# An antibody interface on ThiS, swap by swap

The binder covers a surface of the bacterial thiamine biosynthesis protein ThiS made of hydrophobic strand residues, neighbouring loops and a glycine-rich C-terminal tail, with charged side chains among them.

Target sequence: MTLLINGQQREVEAVQTLADVVNHFGLNERIIIIEHNLNIVPRDQYAGTQVHDGDKIEIVHFVGGGY

Starting antibody Fv: VH: QVQLVQSGAEVKKPGSSVKVSCKASGYTSRYYAVHWVRQAPGQGLEWMGIILPLDGQTYYNQRFKGRVTITADESTSTAYMELSSLRSEDTAVYYCARVHIFSIDQFYWGQGTLVTVSS VL: DIVMTQTPLSLSVTPGQPASISCRSSQSVFDDMFGNLLHWYLQKPGQSPQLLIYKGSNQLSGVPDRFSGSGSGTDFTLKISRVEAEDVGVYYCMQAFQPPLTFGQGTKLEIK

Co-folded model of the target and the binder:
Amino acid sequence: MTLLINGQQREVEAVQTLADVVNHFGLNERIIIIEHNLNIVPRDQYAGTQVHDGDKIEIVHFVGGGY
Amino acid sequence: QVQLVQSGAEVKKPGSSVKVSCKASGYTSRYYAVHWVRQAPGQGLEWMGIILPLDGQTYYNQRFKGRVTITADESTSTAYMELSSLRSEDTAVYYCARVHIFSIDQFYWGQGTLVTVSS
Amino acid sequence: DIVMTQTPLSLSVTPGQPASISCRSSQSVFDDMFGNLLHWYLQKPGQSPQLLIYKGSNQLSGVPDRFSGSGSGTDFTLKISRVEAEDVGVYYCMQAFQPPLTFGQGTKLEIK
């Protein structure tokens, strides 16, 4: 599927949830904030949040905000 | 323009607690993280911890684990930092800093709160 | 904890002359997703810190063009092309790569 991540189109495979996105990019979920389709998603909901082709995802490092 | 106003200076005895407030005025958003940073007299900056927007998740510097509690009240746009079991080494100016999670241009510091712990 | 080491710890500069401040981290602060998670702050006398440069080289809006940042990974430099009297204060680098966030010791800039 194709996701729009931080304003860039990314092709990802074997990804179904936000938790899969975090794992795919080797991110540390303890230090990031995710906005999925304009909604901030709590970390305990990453595994339950489905992603679909064309979804808009903003991933921000929590230190310094739009650092 | 956003301004952060912190509570006034405090003088505390060892073993007591202090709770510093940090209120935002002007345009605000629920998308702000709040850091707490302190500075002992004549010393550098020391990061204490952060509270994140939405879920209120907190992360603390392990040097303060068990003594620092950071909270926020979204309805009043106010963040709080409480430091317990105070020691003379905790004498410092305590700063809050609010930053928008998507825009570094919205990065604001409070004026600082002097906390003096007399031995 | 990531240790941030600034050099020099103080410097005295004739107005109009350049200044350069080094910041070295004990490990890389570069992230494949976020870039260099290293920021520069200025604390003017009697004031709260203010952000100057974010992510190694990005100048915050409203910061004079004479301030620039460079470097990557473990070695970063803040440069002031022509020092002015308003630039006096203490400069800090800070890593935002991982908690706990850590600052350098600070570099005090004075006018000679």

Binder residues carry H: or L: for the heavy or light chain, and unprefixed residues belong to ThiS. Numbering runs sequentially along each chain, without an antibody scheme. Every structure and every rise, fall or standstill in affinity is a computed estimate, never a measurement.

## The light chain's CDR-L1 and CDR-L3 loops

Round 1 swaps L:Ala96 to Val, where alanine touches Val63 and hydrogen-bonds through its backbone to His61. Predicted affinity is about unchanged, so the starting design remains the current lead. Valine makes the same contacts, and its extra bulk apparently adds little.

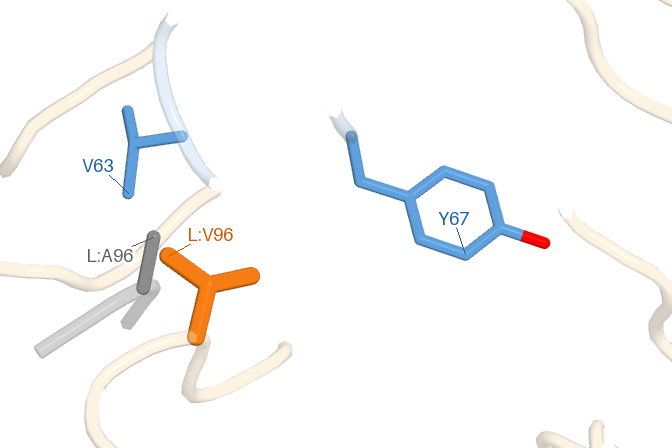
L:Ala96 to Val near Val63 and Tyr67, with the old side chain gray, the new one orange and target residues blue. Dashes in these pictures mark polar contacts in a single prediction; only those that persist from model to model count as bonds in the text.

Round 2 pairs L:Met33 to Leu, against Phe25 and Leu27, with L:Leu101 to Pro, against Val63. Predicted affinity increases, and both swaps carry forward. Leucine keeps methionine's partners, proline only grazes Val63, and the binder shifts, bringing H:Ala33 onto Phe62 and H:Pro53 onto Ile33. The new seating may explain the gain, but neither swap can claim it alone.

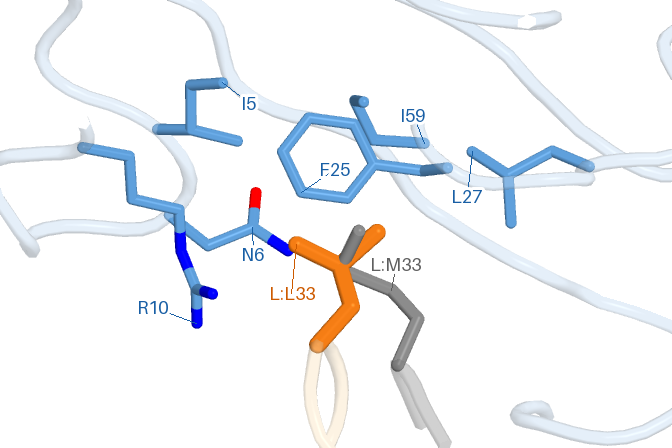
L:Met33 to Leu near Phe25 and Leu27.

## Around Ile33 and Phe62

Round 3 tries H:Leu52 to Ile and H:Asp55 to Gly. The leucine touches Phe62, and the aspartate forms a salt bridge with Arg43. Predicted affinity holds roughly level, and neither swap is kept. Isoleucine adds contact with Ile33, perhaps offsetting the lost salt bridge.

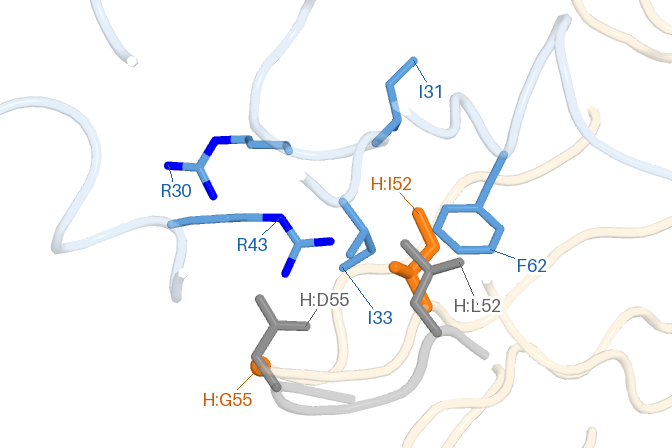
H:Leu52 to Ile and H:Asp55 to Gly near Ile33, Arg43 and Phe62.

Round 4 combines H:Val99 to Phe, H:Ile101 to Leu, H:Phe102 to Val and L:Pro99 to Phe. In order, the old residues touch Tyr67; Ile33 and Phe62; Glu35, Ile40 and Val60; and Val63. Predicted affinity decreases, so the current lead stands. The new phenylalanines reach the tail and Ile31, but H:Leu101 loses Phe62 and H:Val102 retains only Glu35. Thinner hydrophobic cover plausibly contributes.

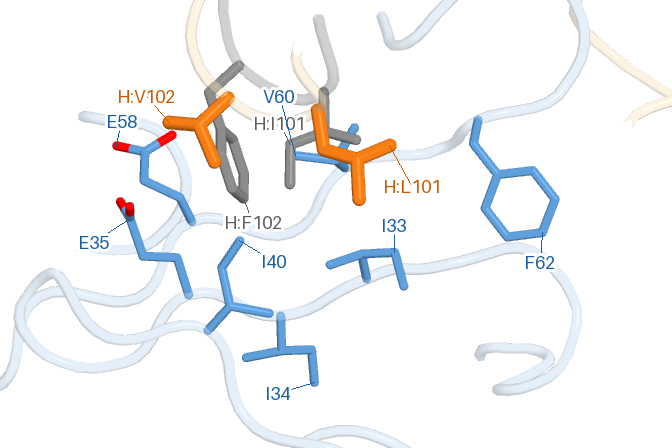
H:Phe102 to Val and H:Ile101 to Leu near Ile33, Glu35, Val60 and Phe62.

## The Phe25 patch and the start of the tail

Round 5 makes H:Ile50 to Val, beside Phe62, with L:Asp32 to Ala, L:Leu33 to Phe and L:Phe34 to Ile. The aspartate pairs with Arg10, the leucine meets Phe25 and Leu27, and the phenylalanine spans Leu27, Ile59, Val60 and His61. The set decreases predicted affinity and is dropped. L:Phe33 adds Ile5 and Arg10, but the salt bridge disappears and L:Ile34 reaches only His61, losses that probably outweigh the gains.

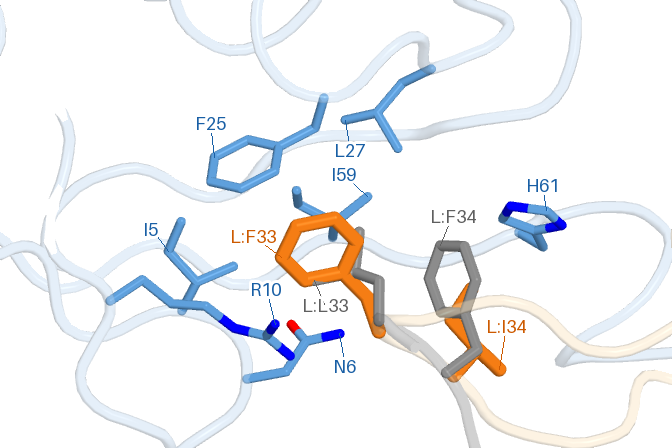
L:Leu33 to Phe and L:Phe34 to Ile near Phe25, Leu27, Ile59 and His61.

Round 6 changes L:Pro99 to Ile at a contact with Val63. Predicted affinity decreases, and proline stays. Isoleucine adds Phe62, yet the binder moves and the heavy-chain contacts gained in round 2 vanish. Proline's rigid ring may help maintain that seating.

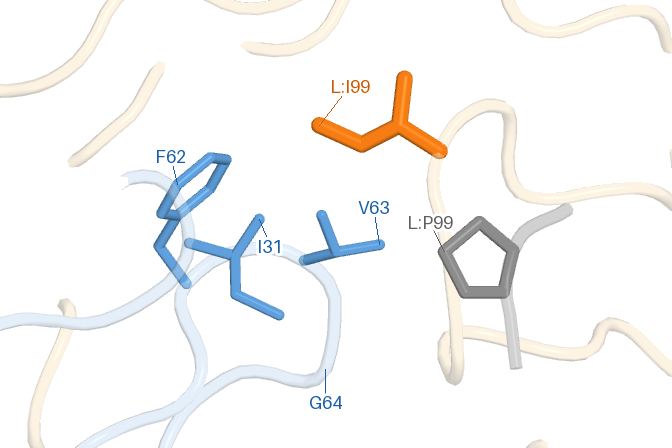
L:Pro99 to Ile near Phe62 and Val63.

Round 7 swaps L:Asp31 to His, replacing a residue with no lasting target contact. Predicted affinity increases sharply, making this the current lead. Histidine hydrogen-bonds to the Phe25 backbone and rests against Leu27. Its ring can both donate a hydrogen bond and cover nonpolar surface, which likely suits this patch better than a carboxylate.

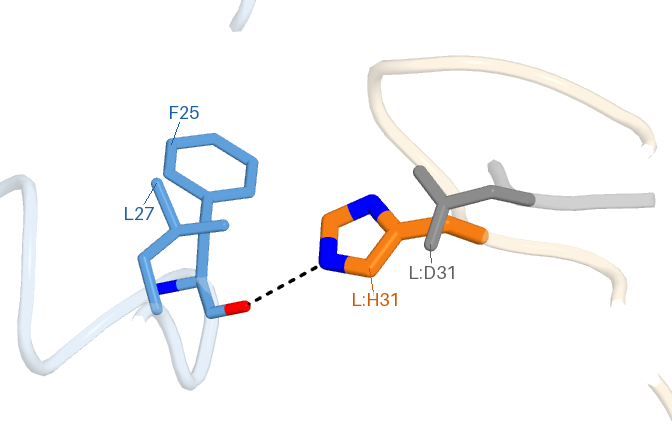
L:Asp31 to His near Phe25 and Leu27.

Round 8 joins L:Asp32 to Glu, at the Arg10 salt bridge, with L:Ala96 to Val, beside Val63. Predicted affinity stays about the same, and the pair is set aside. Glutamate keeps the bridge and reaches Phe25, while valine adds Gly64. Extra contacts evidently need not bring a benefit.

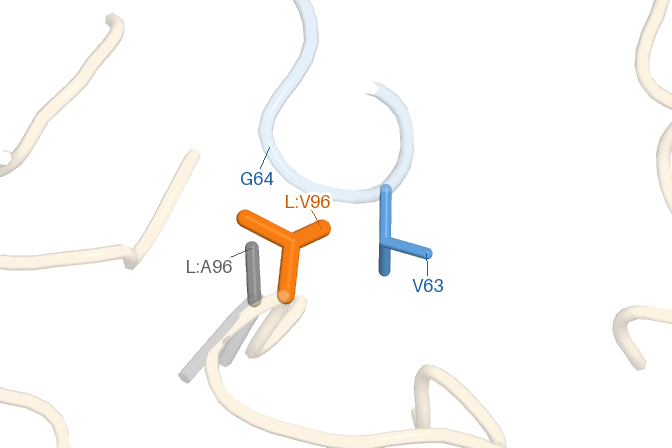
L:Ala96 to Val near Val63 and Gly64.

## The charged sites: Glu35, Arg30 and Arg10

Round 9 brings H:Tyr31 to Phe, H:Pro53 to Leu, H:Phe102 to Tyr and L:Phe30 to Tyr. Beforehand, H:Tyr31 touches Ile40, H:Pro53 touches Ile33, H:Phe102 touches Ile40 and Val60, and L:Phe30 has no regular partner. Predicted affinity increases, and all four enter the current lead. H:Tyr102 keeps Val60 and hydrogen-bonds to Glu35, H:Phe31 stays on Ile40, and the other two make no stable contact. The bond to Glu35 is an appealing explanation, though untested alone.

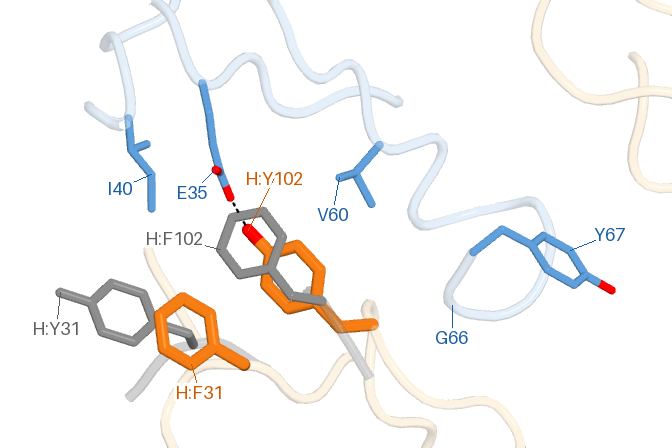
H:Phe102 to Tyr and H:Tyr31 to Phe near Glu35, Ile40 and Val60.

Round 10 tries H:Ala33 to Asp and H:Thr58 to Asp, whose old residues just brush Phe62 and Arg30 respectively. A decrease in predicted affinity leaves the current lead in place. H:Asp58 bonds through its backbone to Arg30, but H:Gln57 loses its own bond there. Placing a charge beside nonpolar Phe62 may also be costly.

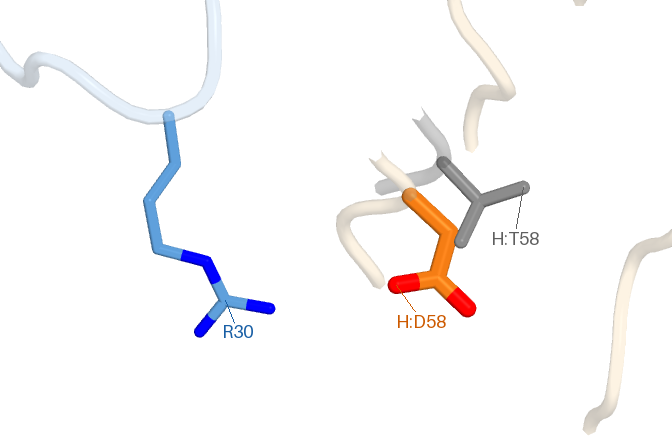
H:Thr58 to Asp near Arg30.

Round 11 couples L:Asp32 to Glu, at Arg10, with L:Phe97 to Leu, where the ring scarcely reaches His61. Together they increase predicted affinity and are kept. Glutamate holds the salt bridge and adds Phe25, while the backbone of L:Leu97 hydrogen-bonds to His61. Since round 8 includes the same glutamate without a gain, the leucine or the combination may be responsible.

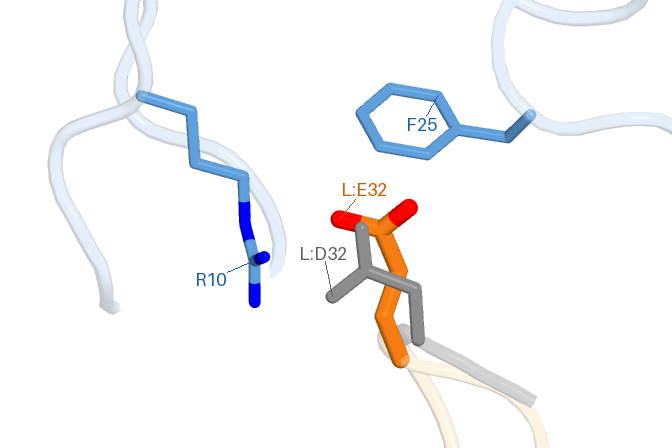
L:Asp32 to Glu near Arg10 and Phe25.

## From Ile59 along the tail

Round 12 swaps H:His35 to Tyr, against Val63, and H:Leu52 to Tyr, against Ile33 and Phe62. Predicted affinity decreases steeply, and both are discarded. H:Tyr35 meets Gly64, while H:Tyr52 keeps Phe62 but trades Ile33 for Arg30. The binder shifts and H:Ile50 leaves Val63, suggesting that the larger rings crowd this region.

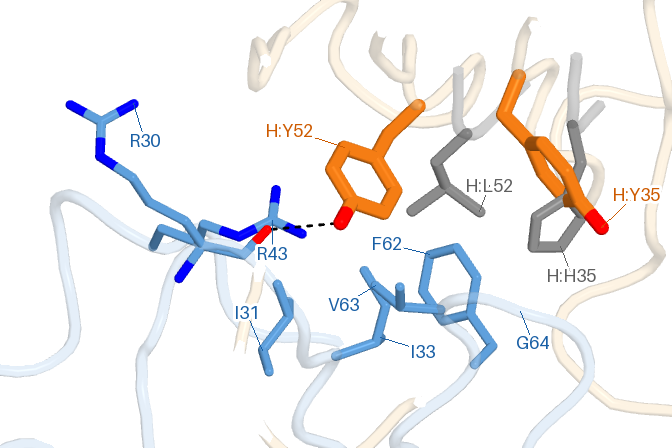
H:Leu52 to Tyr and H:His35 to Tyr near Arg30, Ile33, Phe62 and Val63.

Round 13 combines H:Leu52 to Tyr, L:Glu32 to Ile, L:Phe34 to Met and L:Ala96 to Ser. The leucine touches Ile33 and Phe62, the glutamate Arg10 and Phe25, and the alanine Gly64, while the phenylalanine spans Leu27, Ile59, His61, Gly66 and Tyr67. A large decrease in predicted affinity follows, and nothing carries forward. Tyrosine exchanges Phe62 for Ile31, isoleucine cannot form the salt bridge, methionine retains only Ile59 and His61, and serine makes glancing contacts. Any of these could contribute.

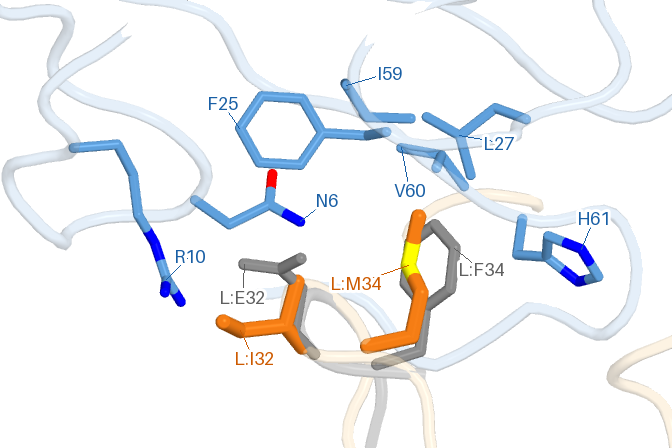
L:Phe34 to Met and L:Glu32 to Ile near Arg10, Phe25, Ile59 and His61.

Round 14 changes only L:Phe34 to Asn, at that same site between Leu27, Ile59, His61 and the tail. Predicted affinity decreases greatly, so phenylalanine remains. Asparagine offers just a hydrogen bond to the Gly66 backbone, apparently poor compensation for a broad nonpolar ring.

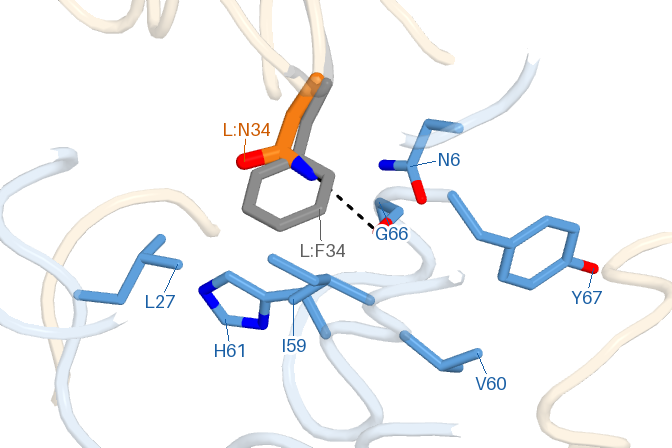
L:Phe34 to Asn near Leu27, Ile59, His61 and Gly66.

Round 15 pairs L:Glu32 to Asp, at Arg10 and Phe25, with L:Phe34 to His, in the site just described. The pair decreases predicted affinity and is not kept. Aspartate preserves the salt bridge but loses Phe25. Histidine holds Ile59 and His61 and bonds to the Tyr67 backbone, but misses Leu27 and Gly66. A smaller, polar ring may be only a partial substitute, although either swap could carry the cost.

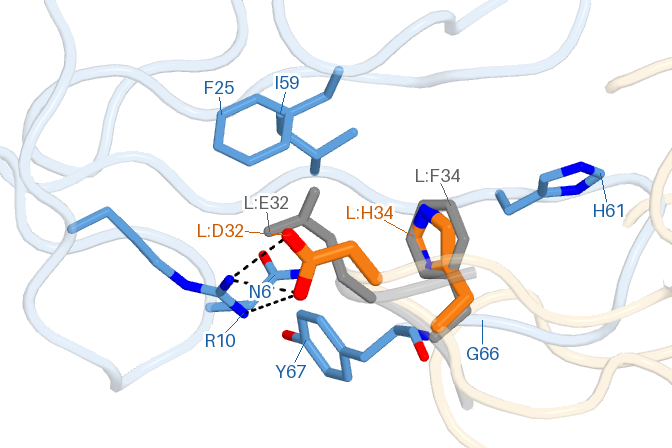
L:Phe34 to His and L:Glu32 to Asp near Arg10, Ile59, His61 and Tyr67.

## The CDR-H3 and CDR-L1 loops

Round 16 swaps H:Asp105 to Glu, at a position without a consistent target partner. Predicted affinity is essentially unmoved, and aspartate stays. Glutamate finds no partner either, which likely explains the indifference.

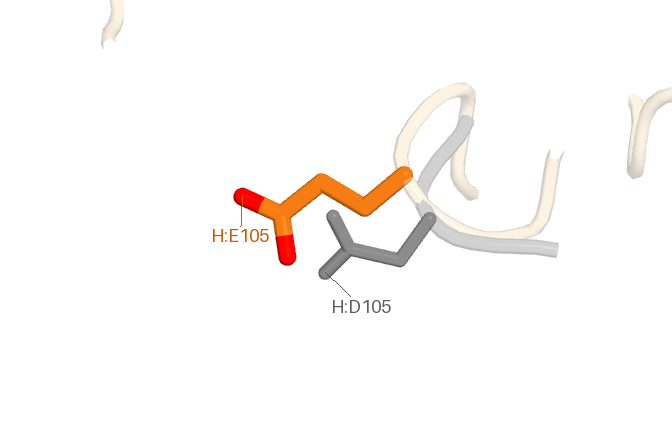
H:Asp105 to Glu, with no target residue close enough to draw.

Round 17 makes H:Ile101 to Thr, against Phe62, and L:Leu33 to Met, among Ile5, Arg10, Phe25 and Ile59. Predicted affinity decreases, and the current lead holds. Threonine touches Ile33 instead of Phe62, and methionine exchanges Arg10 for Asn6. Reduced cover of Phe62 may matter, as may undoing a round 2 swap.

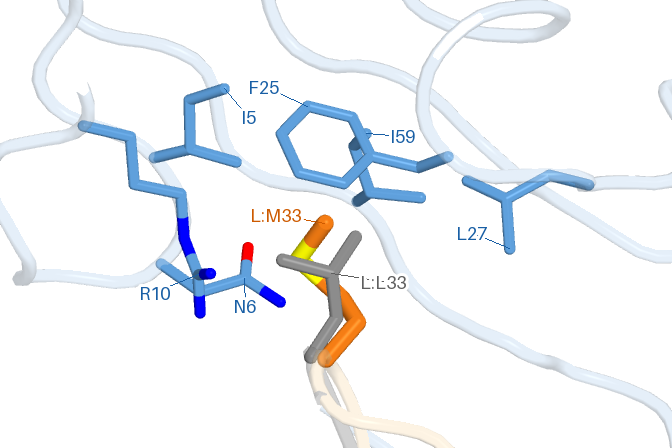
L:Leu33 to Met near Ile5, Asn6, Arg10, Phe25 and Ile59.

## The whole interface

The best design is the one from round 11, which accumulates the swaps of rounds 2, 7, 9 and 11. Its predicted affinity is far above the starting design's, and its interface is modelled with confidence.

Final sequence: VH: QVQLVQSGAEVKKPGSSVKVSCKASGYTSRFYAVHWVRQAPGQGLEWMGIILLLDGQTYYNQRFKGRVTITADESTSTAYMELSSLRSEDTAVYYCARVHIYSIDQFYWGQGTLVTVSS VL: DIVMTQTPLSLSVTPGQPASISCRSSQSVYHELFGNLLHWYLQKPGQSPQLLIYKGSNQLSGVPDRFSGSGSGTDFTLKISRVEAEDVGVYYCMQALQPPPTFGQGTKLEIK

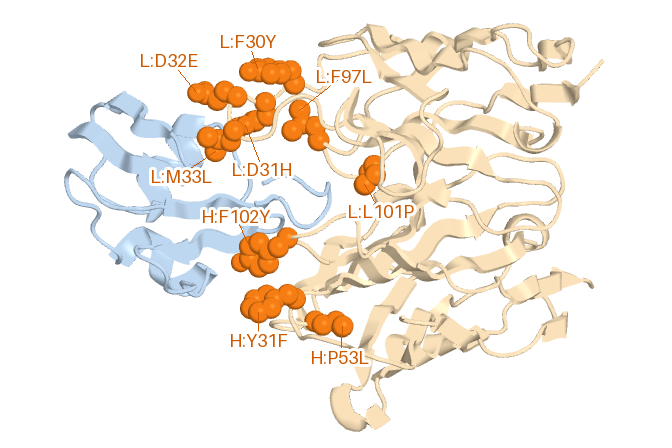
The final complex, with ThiS pale blue, the binder pale orange and side chains that differ from the start as orange spheres.

On the light chain, the predictions favor histidine at L:31 for Phe25 and Leu27, phenylalanine at L:34 across Ile59, His61 and the tail, and proline at L:99. Single swaps support each of these. Combined swaps give weaker support for leucine at L:33 and L:97, proline at L:101, and an acidic residue at L:32 facing Arg10.

On the heavy chain, they favor medium-sized aliphatic side chains at H:50, H:52 and H:101 around Phe62, and tyrosine at H:102, which covers Val60 while bonding to Glu35. These preferences also rest on combined swaps.

The changes to avoid, by these predictions, are replacing the L:34 ring with something smaller or more polar and, less certainly, crowding H:35 and H:52 with tyrosine or putting polar groups at H:33 and H:101 beside Phe62.